Reading a predicted nanobody interface on a DUF882 domain-containing protein, one change at a time

The target is a DUF882 domain-containing protein from Pseudomonadota.

Target sequence: MSPYAPPAEKLAPPPDDGSPRTLTFFNVNTQETITSTYRRGGQYVPTELQKLSTFLVDHKSGDVIAIDPELFDILYHLQRKLGASSFEVLSAYRSPQTNAVLARMSRGVARNSLHMQGQAIDIKVPGFTPFQVRQAARELQLGGVGYYPRTGFVHVDTGPVRYW

Starting nanobody, numbered straight along the chain: EVQLQASGGGLVQAGGSLRLSCAASRSISSFVIMGWYRQAPGKQRELVASIFGPSGKEYPDSVKGRFAISRDNAENTVYLQMNSLKPEDTAVYYCNTLSLTGESFWGQGTQVTVSS

The predicted pose of the binder on its target:
């Protein structure tokens, strides 16, 4: 068997037991904090998703997108796996214009980034190293995980399971 | 101001399929939720499908496995695929959205009639 197997298949997320799902974010670009219970009773809370989507604005363009709520579910499971209480957000939604500029300035920014679809987020987790965050995110097998040790953050997305 | 145009209703025999469309007058990437509701005569309006952002989907048990919601950002349209239709599915179907600014908009209804 080849030692270079393709990325693992997505796992089914843990069952929703109806418990409230609360996330706290600090946005390093806006210096603002939000705490949101975005899911309760097995259902998403639309007004909380609206608040989270607005909070995760592309600060360079002022543009917002409806964030994929599956991204919040991944972060919820990551939070529980780590025993963490909050996230620092370095980047979430990127408008096509913002992403194009970043792609010219950095080889690590893809032209068709899931950030442009509201499906990716770049984070730090207070109290945990980027390596710890990466390992926990990879063990979930719920999406893509990117490791950026030099800048000290982890990328998480709702796309296919793949690591870099 | 957002305008929603629901279409695709009609008469169909039990066991048949229909696909409803809800076309939006502006980008659907700006909508937190888009949903399909239905109202039969003498009954309360009820939710039958929701889509949250790019991929989140929710259905009540009465239609789960038979109905599928999807979206096409390029066409600014949300679809409701209805399979294995039953006479109980006869209703006027409406689409609805909540925008990123917190405003809620409703489309005009489209009639679905399922005969035995």
């Amino acid at each position: 068997m080849s030692p270079y197997a393709p990325p693992a298949e997505k796992l089914a997320p843990p069952p929703d037991d109806g418990s409230p799902r609360t996330l706290t974010f600090f946005n390093v670009n806006t210096q603002e904090t939000i705490t949101s219970t975005y899911r309760r009773g097995g259902q998403y809370v639309p007004t909380e998703l609206q608040k989270l989507s607005t909070f995760l604005v592309d600060h360079k363009s002022g543009d917002v997108i409806a964030i994929d709520p599956e991204l919040f579910d991944i972060l919820y499971h990551l939070q529980r796996k780590l025993g963490a209480s909050s996230f620092e957000v370095l980047s979430a939604y990127r408008s096509p214009q913002t992403n194009a500029v970043l792609a010219r300035m950095s080889r690590g920014v893809a032209r068709n980034s899931l950030h442009m679809q509201g499906q990716a987020i770049d984070i730090k987790v207070p109290g945990f190293t980027p390596f710890q965050v990466r390992q926990a995110a990879r063990e979930l097998q719920l999406g893509g995980v990117g490791y950026y040790p030099r800048t000290g953050f982890v990328h998480v997305d709702t796309g296919p399971v793949r690591y870099w | 101001e957002v305008q929603l145009q629901a279409s695709g209703g009609g008469l169909v025999q039990a066991g048949g399929s229909l696909r409803l469309s809800c076309a939006a007058s502006r980008s659907i990437s700006s909508f937190v939720i888009m949903g399909w509701y239905r109202q039969a005569p003498g009954k309360q309006r009820e939710l039958v499908a929701s889509i949250f952002g790019p991929s989140g989907k929710e259905y009540p048990d009465s239609v789960k496995g038979r109905f599928a919601i999807s979206r096409d950002n390029a066409e600014n349209t949300v679809y409701l695929q209805m399979n294995s239709l039953k006479p109980e599915d006869t209703a006027v179907y409406y689409c609805n959205t909540l925008s990123l600014t917190g405003e809620s908009f409703w489309g005009q209804g489209t009639q679905v009639t399922v005969s035995s």

Every structure and every binding outcome described here came from a structure prediction model; none was measured in a laboratory.

The first step made two changes in CDR2, the second binding loop: S55N + G56L. Summed up in a word, the predicted effect on binding was "worse", and by a large margin. The parent, meaning the best design so far, was the starting nanobody, and it stayed in place. In it, the binder's Ser55 hydrogen-bonded to the target's Asp68, while Gly56 just grazed the target's Pro69. For the double variant the model settled on no placement it could trust, so the new contacts cannot be read. Leucine is far bulkier than glycine and may have crowded a tight spot, but the two changes were not separated.

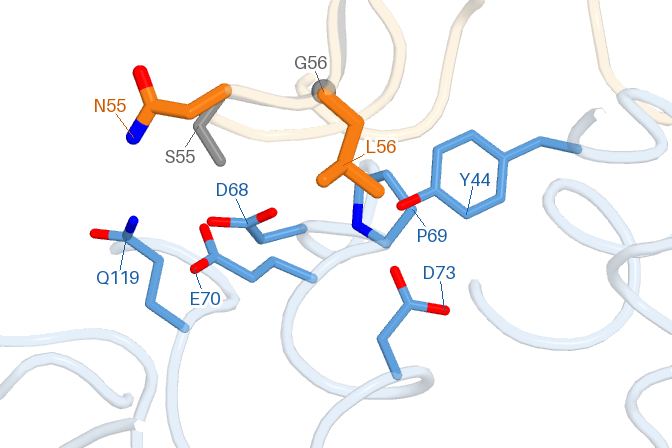
Close-up of S55N + G56L laid onto the parent's pose, with the old side chains in gray, the new ones in orange and target residues, including Asp68, Pro69 and Gln119, in blue. Dashes in these pictures mark polar contacts in a single prediction; the discussion ignores those that don't recur across predictions.

The second step paired a change in CDR1, the first binding loop, with one in CDR2: S29T + G56A. The computed binding verdict was favorable, a plain improvement, and this design became the new parent. Residue 29 kept its backbone-to-backbone hydrogen bond with the target's Ala66, although its side chain no longer rested against Ile65. At position 56, the glycine's faint touch on Pro69 became a proper contact with alanine. A small nonpolar methyl group against a proline is a sensible match and may account for some of the gain, though the threonine came along with it.

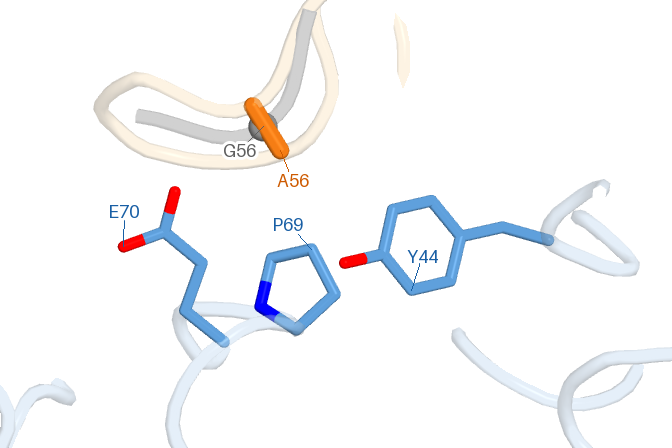
Close-up of G56A, with the target's Tyr44, Pro69 and Glu70 drawn.

The third step changed one residue in each binding loop: I33H in CDR1, F52G in CDR2 and S99E in CDR3. Bearing all three, the binder was predicted to bind the target more strongly, again a plain gain, and the trio was carried forward. His33 still lay against the target's Pro46, as Ile33 had. Gly52 gave up nearly everything Phe52 had held, namely contacts with Tyr44, Leu49 and Pro69, and kept only a light touch on the proline. Glu99 met Gln50 as slightly as Ser99 had. Elsewhere, the binder's unchanged Glu58 gained a salt bridge with the target's Arg39 and a contact with Tyr44, and Leu98 reached Thr47. That new pairing of opposite charges may have outweighed the lost aromatic ring, but the model does not show which change brought it about.

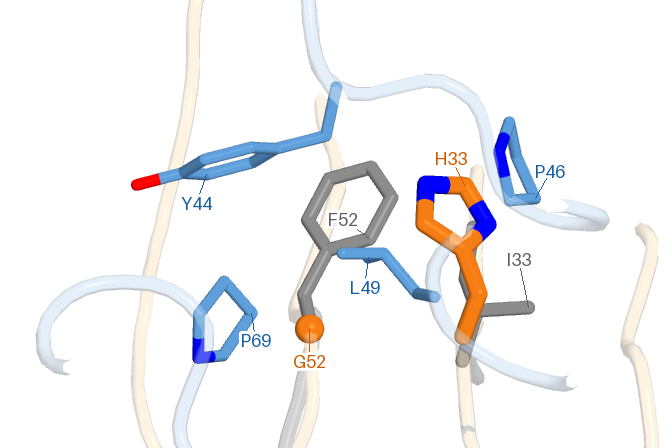
Close-up of I33H + F52G, with the target's Tyr44, Pro46, Leu49 and Pro69 drawn.

The next step put two positively charged residues into CDR3: E99K + G102R. With them, binding came out much weaker than for the parent in the prediction, so the parent was kept. Both Glu99 and Gly102 had only brushed the target's Gln50, and the variant yielded no pose firm enough to interpret. Contacts this slight do not explain so large a loss. One possibility is that position 102, a glycine, had little room for a long side chain.

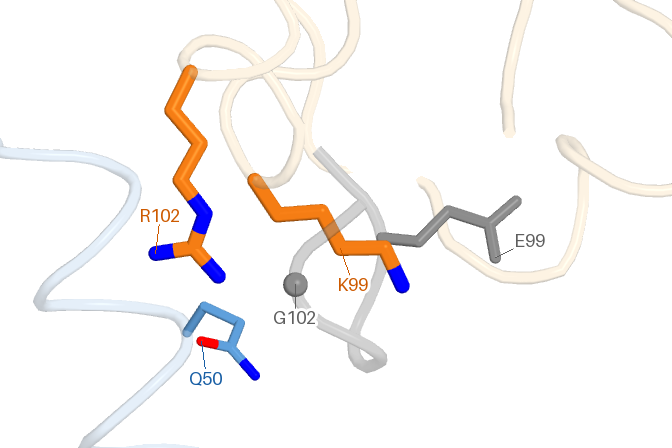
Close-up of E99K + G102R laid onto the parent's pose, with the target's Gln50 drawn.

The following step altered two neighbors in CDR2: G53Y + P54G. In a word, the predicted result was "worse", once more by a wide margin, and the parent did not change. Gly53 had skimmed the target's Ala66, Ile67 and Pro69, while Pro54 had rested on Asp68 and Gln119. The model lost confidence in where the variant sits, so nothing can be said about what Tyr53 or Gly54 would touch. The swap put a large ring where there had been no side chain and removed the side chain that had been making contact; either could plausibly have hurt.

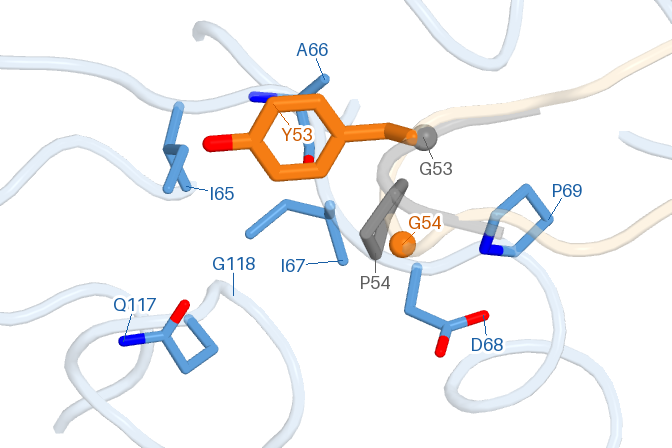
Close-up of G53Y + P54G laid onto the parent's pose, with target residues including Ala66, Asp68 and Pro69 drawn.

Then came a single change in CDR3, L98P. The predicted binding verdict was strongly unfavorable, and the parent stood. Leu98 had been nestled against the target's Pro46 and Thr47, and with proline in its place no dependable pose emerged. Because this change was made alone, the loss belongs to it. Proline is smaller than leucine and stiffens the backbone, so it may have both reduced the greasy contact and disturbed the loop's shape.

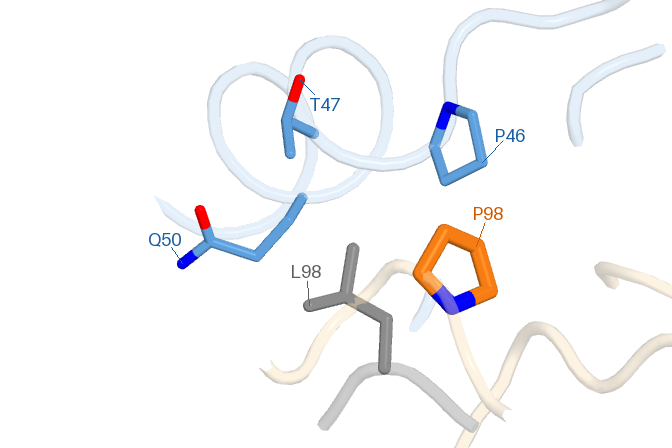
Close-up of L98P laid onto the parent's pose, with the target's Pro46, Thr47 and Gln50 drawn.

Another single change followed, in CDR2: G52F, which put back the phenylalanine of the starting design. Bearing it, the binder was predicted to bind the target more strongly, a plain gain, and it became the new parent. Where Gly52 had only skimmed Pro69, Phe52 touched the target's Tyr44, Pro46, Leu49 and Pro69. A large aromatic ring suits such a mostly nonpolar patch, which probably explains the improvement. It also suggests that the gain from the earlier trio did not come from removing this ring.

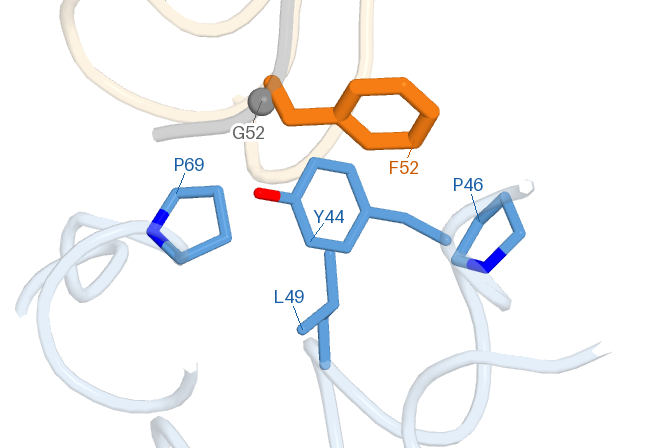
Close-up of G52F, with the target's Tyr44, Pro46, Leu49 and Pro69 drawn.

The next step combined a CDR2 change with a CDR3 change: P54R + L100W. Binding came out weaker than for the parent in the prediction, and the parent was retained. Arg54 left Asp68 and lay instead against the target's Gln117 and Gln119. Trp100 kept the backbone hydrogen bond to Gln50, added contacts with Thr54, and held on to Val64 but lost Ile65. Residue 29 regained its backbone bond with Ala66, yet Glu58 lost its salt bridge with Arg39. Losing that charge pair may have cost more than the new contacts returned, though the two changes cannot be told apart here.

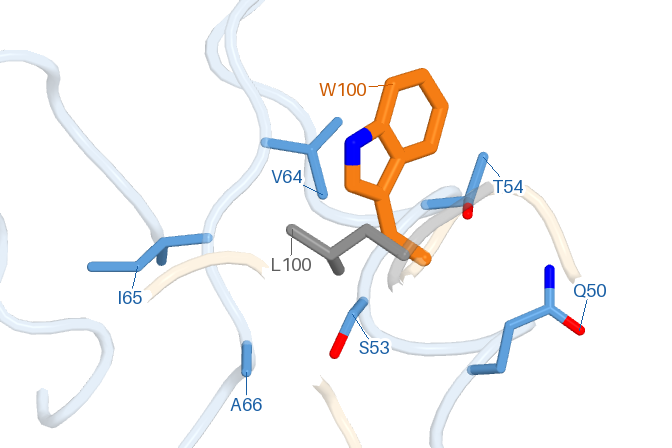
Close-up of L100W in the P54R + L100W variant, with target residues including Gln50, Thr54, Val64 and Ile65 drawn.

Three changes came next, two in CDR2 and one in CDR3: F52W + E58Q + L100Y. The single word for the predicted effect was "worse", a plain loss, and the parent remained. Trp52 touched the same four target residues as Phe52. Gln58, which carries no charge, had no salt bridge with Arg39 and only grazed Gly42, Gln43 and Tyr44. Tyr100 kept Val64 but lost Ile65 and the backbone bond to Gln50. Several CDR1 contacts shifted too: Thr29 gained Ile65 and its bond with Ala66, while His33 and Leu98 both let go of Pro46. The missing charge at position 58 is a reasonable suspect, but not a proven one.

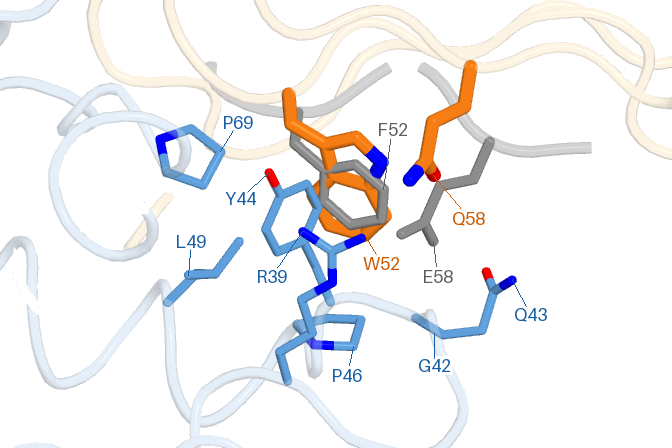
Close-up of F52W + E58Q, with target residues including Arg39, Tyr44, Pro46, Leu49 and Pro69 drawn.

The step after that tested L100W on its own. The computed binding verdict was unfavorable, a plain loss, and the parent held. As before, Trp100 kept the backbone bond to Gln50 and gained Thr54 while giving up Ile65. This time the salt bridge between Glu58 and Arg39 survived, but Val32 moved from Leu49 to Ala66 and Leu98 lost Thr47. So tryptophan at 100 was enough by itself to lower the prediction. Its greater size may have nudged the neighboring contacts out of place.

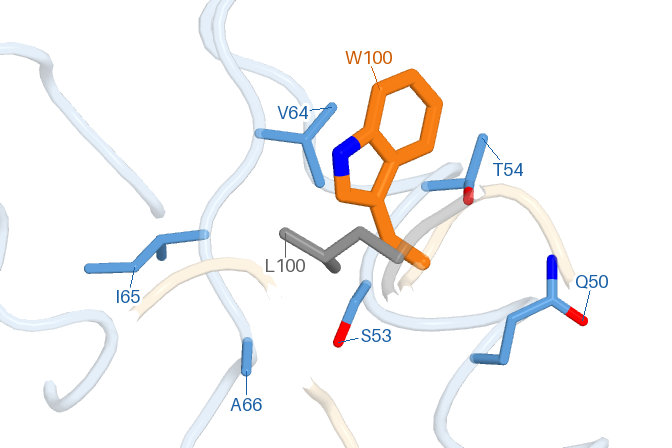
Close-up of L100W alone, with target residues including Gln50, Thr54, Val64 and Ile65 drawn.

The next step placed asparagine at two nonpolar positions, one in CDR1 and one in CDR3: V32N + L98N. Bearing both, the binder was predicted to bind the target much less strongly, and the parent was unchanged. Asn32 made a side-chain hydrogen bond to the backbone of the target's Pro46 and stayed on Gln50, but Leu49 was lost. Asn98 had no lasting contact at all, where Leu98 had covered Pro46 and Thr47. His33 came away from Pro46 as well, while Leu100 added a contact with Gln50. Polar side chains are a poor replacement for greasy ones against proline and leucine, which likely mattered more than the one hydrogen bond gained.

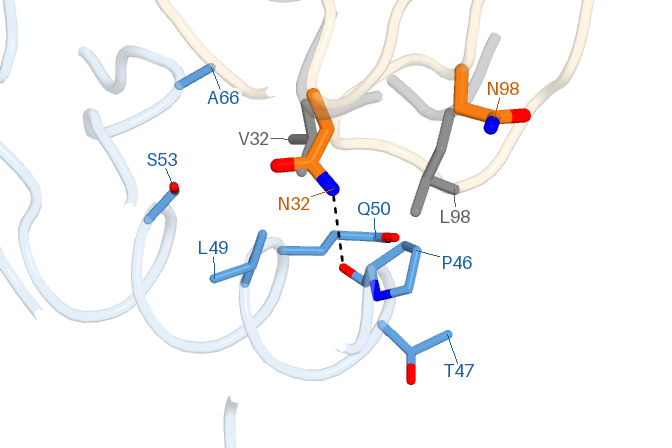
Close-up of V32N + L98N, with target residues including Pro46, Thr47, Leu49 and Gln50 drawn.

A CDR2 change and a CDR3 change followed: E58H + G102K. With these, predicted binding came out far weaker than for the parent, which was kept. Glu58 had formed the salt bridge with Arg39, a side-chain hydrogen bond to the backbone of Tyr44, and contacts with Gln43 and Tyr44. His58 retained only Gln43. Lys102 brushed Gln50 just as the glycine had, and Leu98 and Glu99 picked up new contacts with Gln50. Histidine lacks glutamate's negative charge, so it could not replace the pairing with Arg39; that fits the loss, although Lys102 may have contributed.

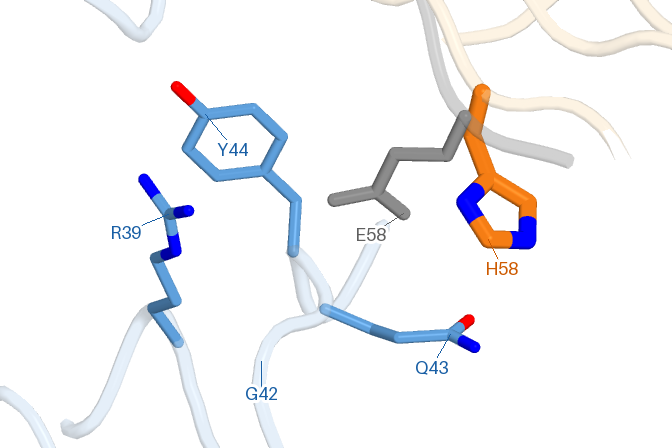
Close-up of E58H, with the target's Arg39, Gly42, Gln43 and Tyr44 drawn.

The next step changed two CDR2 residues, F52Y + P54T. The word for the predicted outcome was "worse", a plain loss, and the parent stayed. Tyr52 touched the same four target residues as Phe52. Thr54, however, made no steady contact, where Pro54 had rested on Asp68. The contacts therefore point toward position 54, but tyrosine's added hydroxyl in a largely nonpolar patch could also have had a cost.

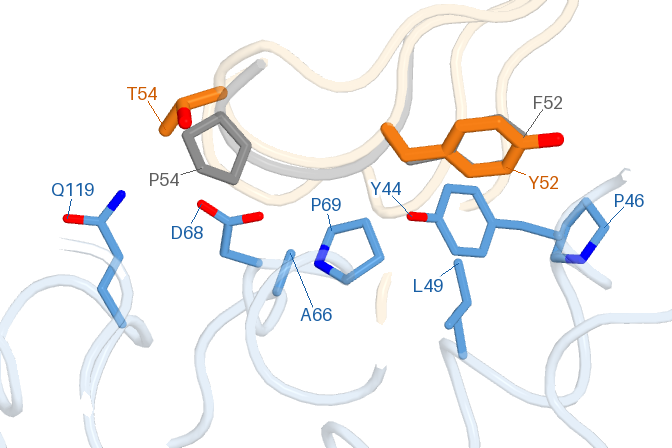
Close-up of F52Y + P54T, with target residues including Tyr44, Pro46, Leu49, Asp68 and Pro69 drawn.

Three changes came together in the following step: G53D + P54E in CDR2 and G102N in CDR3. The predicted binding verdict was heavily unfavorable, and the parent was not replaced. Gly53 had lightly met Ala66, Pro54 had sat on Asp68, and Gly102 had grazed Gln50; the variant gave no reliable pose to compare. Adding two negative charges close to the target's own negative Asp68 may have caused repulsion, but no one change can be singled out.

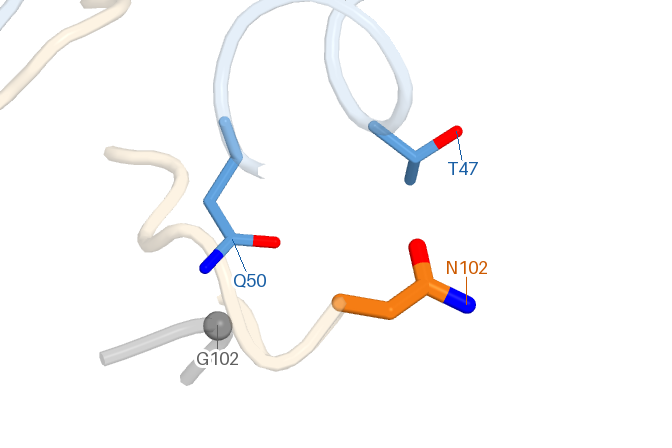
Close-up of G102N laid onto the parent's pose, with the target's Thr47 and Gln50 drawn.

Next came a single CDR3 change, E99S, which returned the serine of the starting design. Bearing it, the binder was predicted to bind the target with essentially unchanged strength, so the parent was kept. Serine and glutamate alike only skimmed Gln50. With so little contact in either case, the side chain here probably matters little.

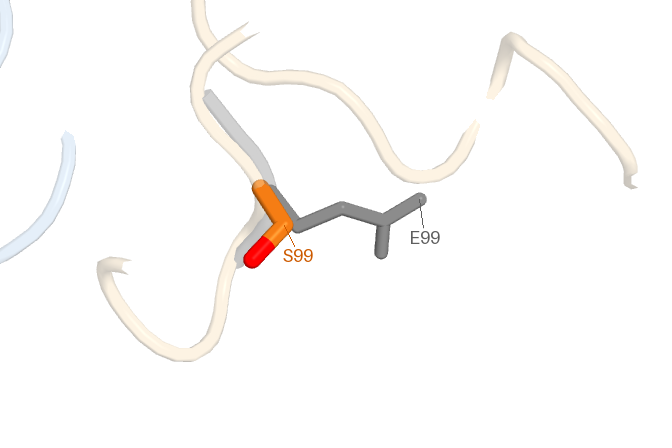
Close-up of E99S, where no target residue lies close enough to be drawn.

The next step made two CDR2 changes and one in CDR3: A56L + E58D + L98W. Binding came out far weaker than for the parent in the prediction, and the parent stood. Ala56 had rested on Pro69, Glu58 had held Arg39 and Tyr44, and Leu98 had covered Pro46 and Thr47. No trustworthy pose was found for the variant. Aspartate keeps the negative charge but is shorter, and leucine and tryptophan are both larger than what they replaced, so a poor fit in size is a fair guess at the cause.

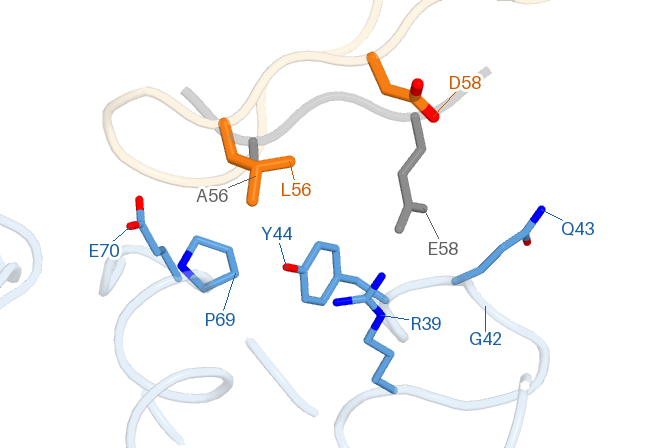
Close-up of A56L + E58D, with target residues including Arg39, Tyr44 and Pro69 drawn.

A CDR1 change was then joined to a CDR2 change: T29L + E58S. In a word, the predicted effect was "worse", a plain loss, and the parent remained. Leu29 actually gained ground, resting on Ile65 and forming the backbone bond with Ala66, where Thr29 had barely met either. Ser58 merely grazed Gln43; the salt bridge with Arg39 and the bond to Tyr44's backbone were gone. Small, uncharged serine could not pair with the arginine, and that probably outweighed the gain at position 29.

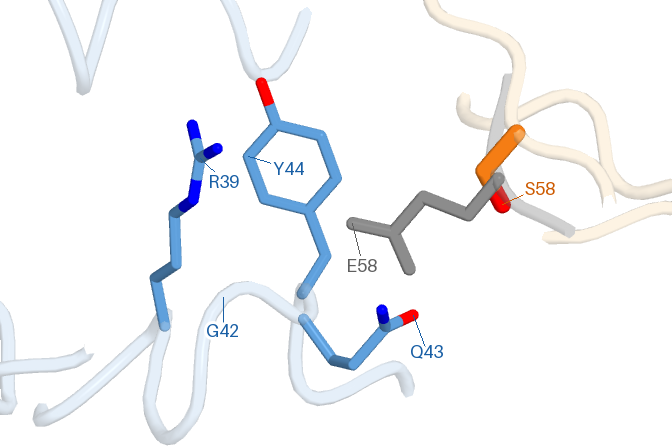
Close-up of E58S, with the target's Arg39, Gly42, Gln43 and Tyr44 drawn.

The next step replaced two glycines, G53E in CDR2 and G102P in CDR3. The computed binding verdict was unfavorable by a large margin, and the parent was kept. Both glycines had made only slight contacts, with Ala66 and Gln50 respectively, and the variant had no pose worth reading. The contacts alone do not explain the size of the drop; perhaps these spots depend on glycine's small size and flexibility.

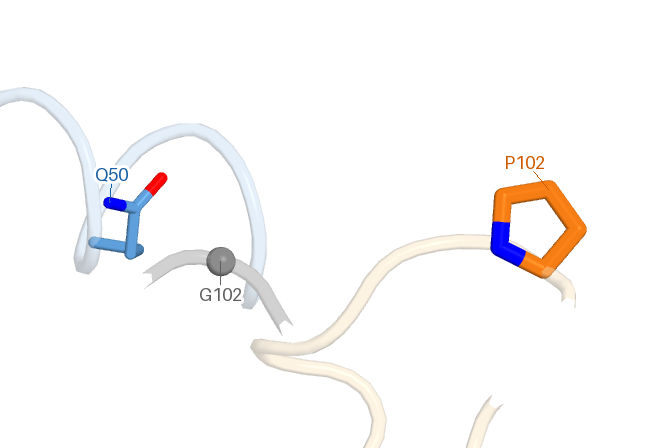
Close-up of G102P laid onto the parent's pose, with the target's Gln50 drawn.

With the steps finished, the best design was the one reached when Phe52 was restored. It differs from the starting nanobody by S29T, I33H, G56A and S99E, and it was predicted to bind far better than the start, with a confidently modelled interface.

Final sequence: EVQLQASGGGLVQAGGSLRLSCAASRSITSFVHMGWYRQAPGKQRELVASIFGPSAKEYPDSVKGRFAISRDNAENTVYLQMNSLKPEDTAVYYCNTLELTGESFWGQGTQVTVSS

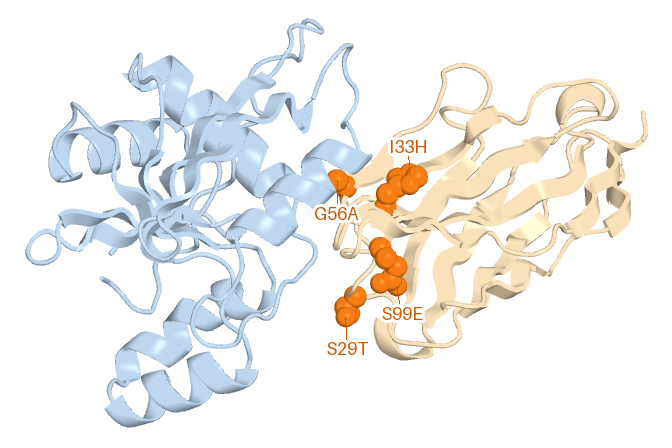
The whole final complex, with the target in pale blue, the binder in pale orange and the side chains that differ from the start shown as orange spheres.

Taken together, the predictions favor a binder that sets nonpolar side chains against the target's Pro46, Leu49 and Pro69 and a negative charge opposite its Arg39. Position 52 wants a large aromatic ring: phenylalanine beat glycine when tested alone, while tryptophan and tyrosine kept the same contacts but appeared only in weaker combinations. Position 98 favors leucine over Pro46 and Thr47; proline alone was very costly, and asparagine and tryptophan each appeared in combinations that fell far behind. Position 100 also favors leucine, against Val64 and Ile65, since tryptophan alone lowered the prediction. Valine at 32, on Leu49 and Gln50, looks worth keeping, though its only replacement, asparagine, was tested alongside another change.

Position 58 appears to want glutamate, for both Arg39 and Tyr44. Glutamine, histidine, serine and aspartate all sat in weaker designs, but never alone, so the case is strong without being settled. Position 56 seems to suit a small alanine on Pro69, with leucine best avoided. Proline at 54, beside Asp68, was never improved upon. Glycines 53 and 102 are best left alone, as every design that replaced either one was predicted to be far worse, always with other changes present. Position 99 has more freedom, at least between serine and glutamate. Histidine at 33 and threonine at 29 came in with favorable combinations, so their own worth remains open.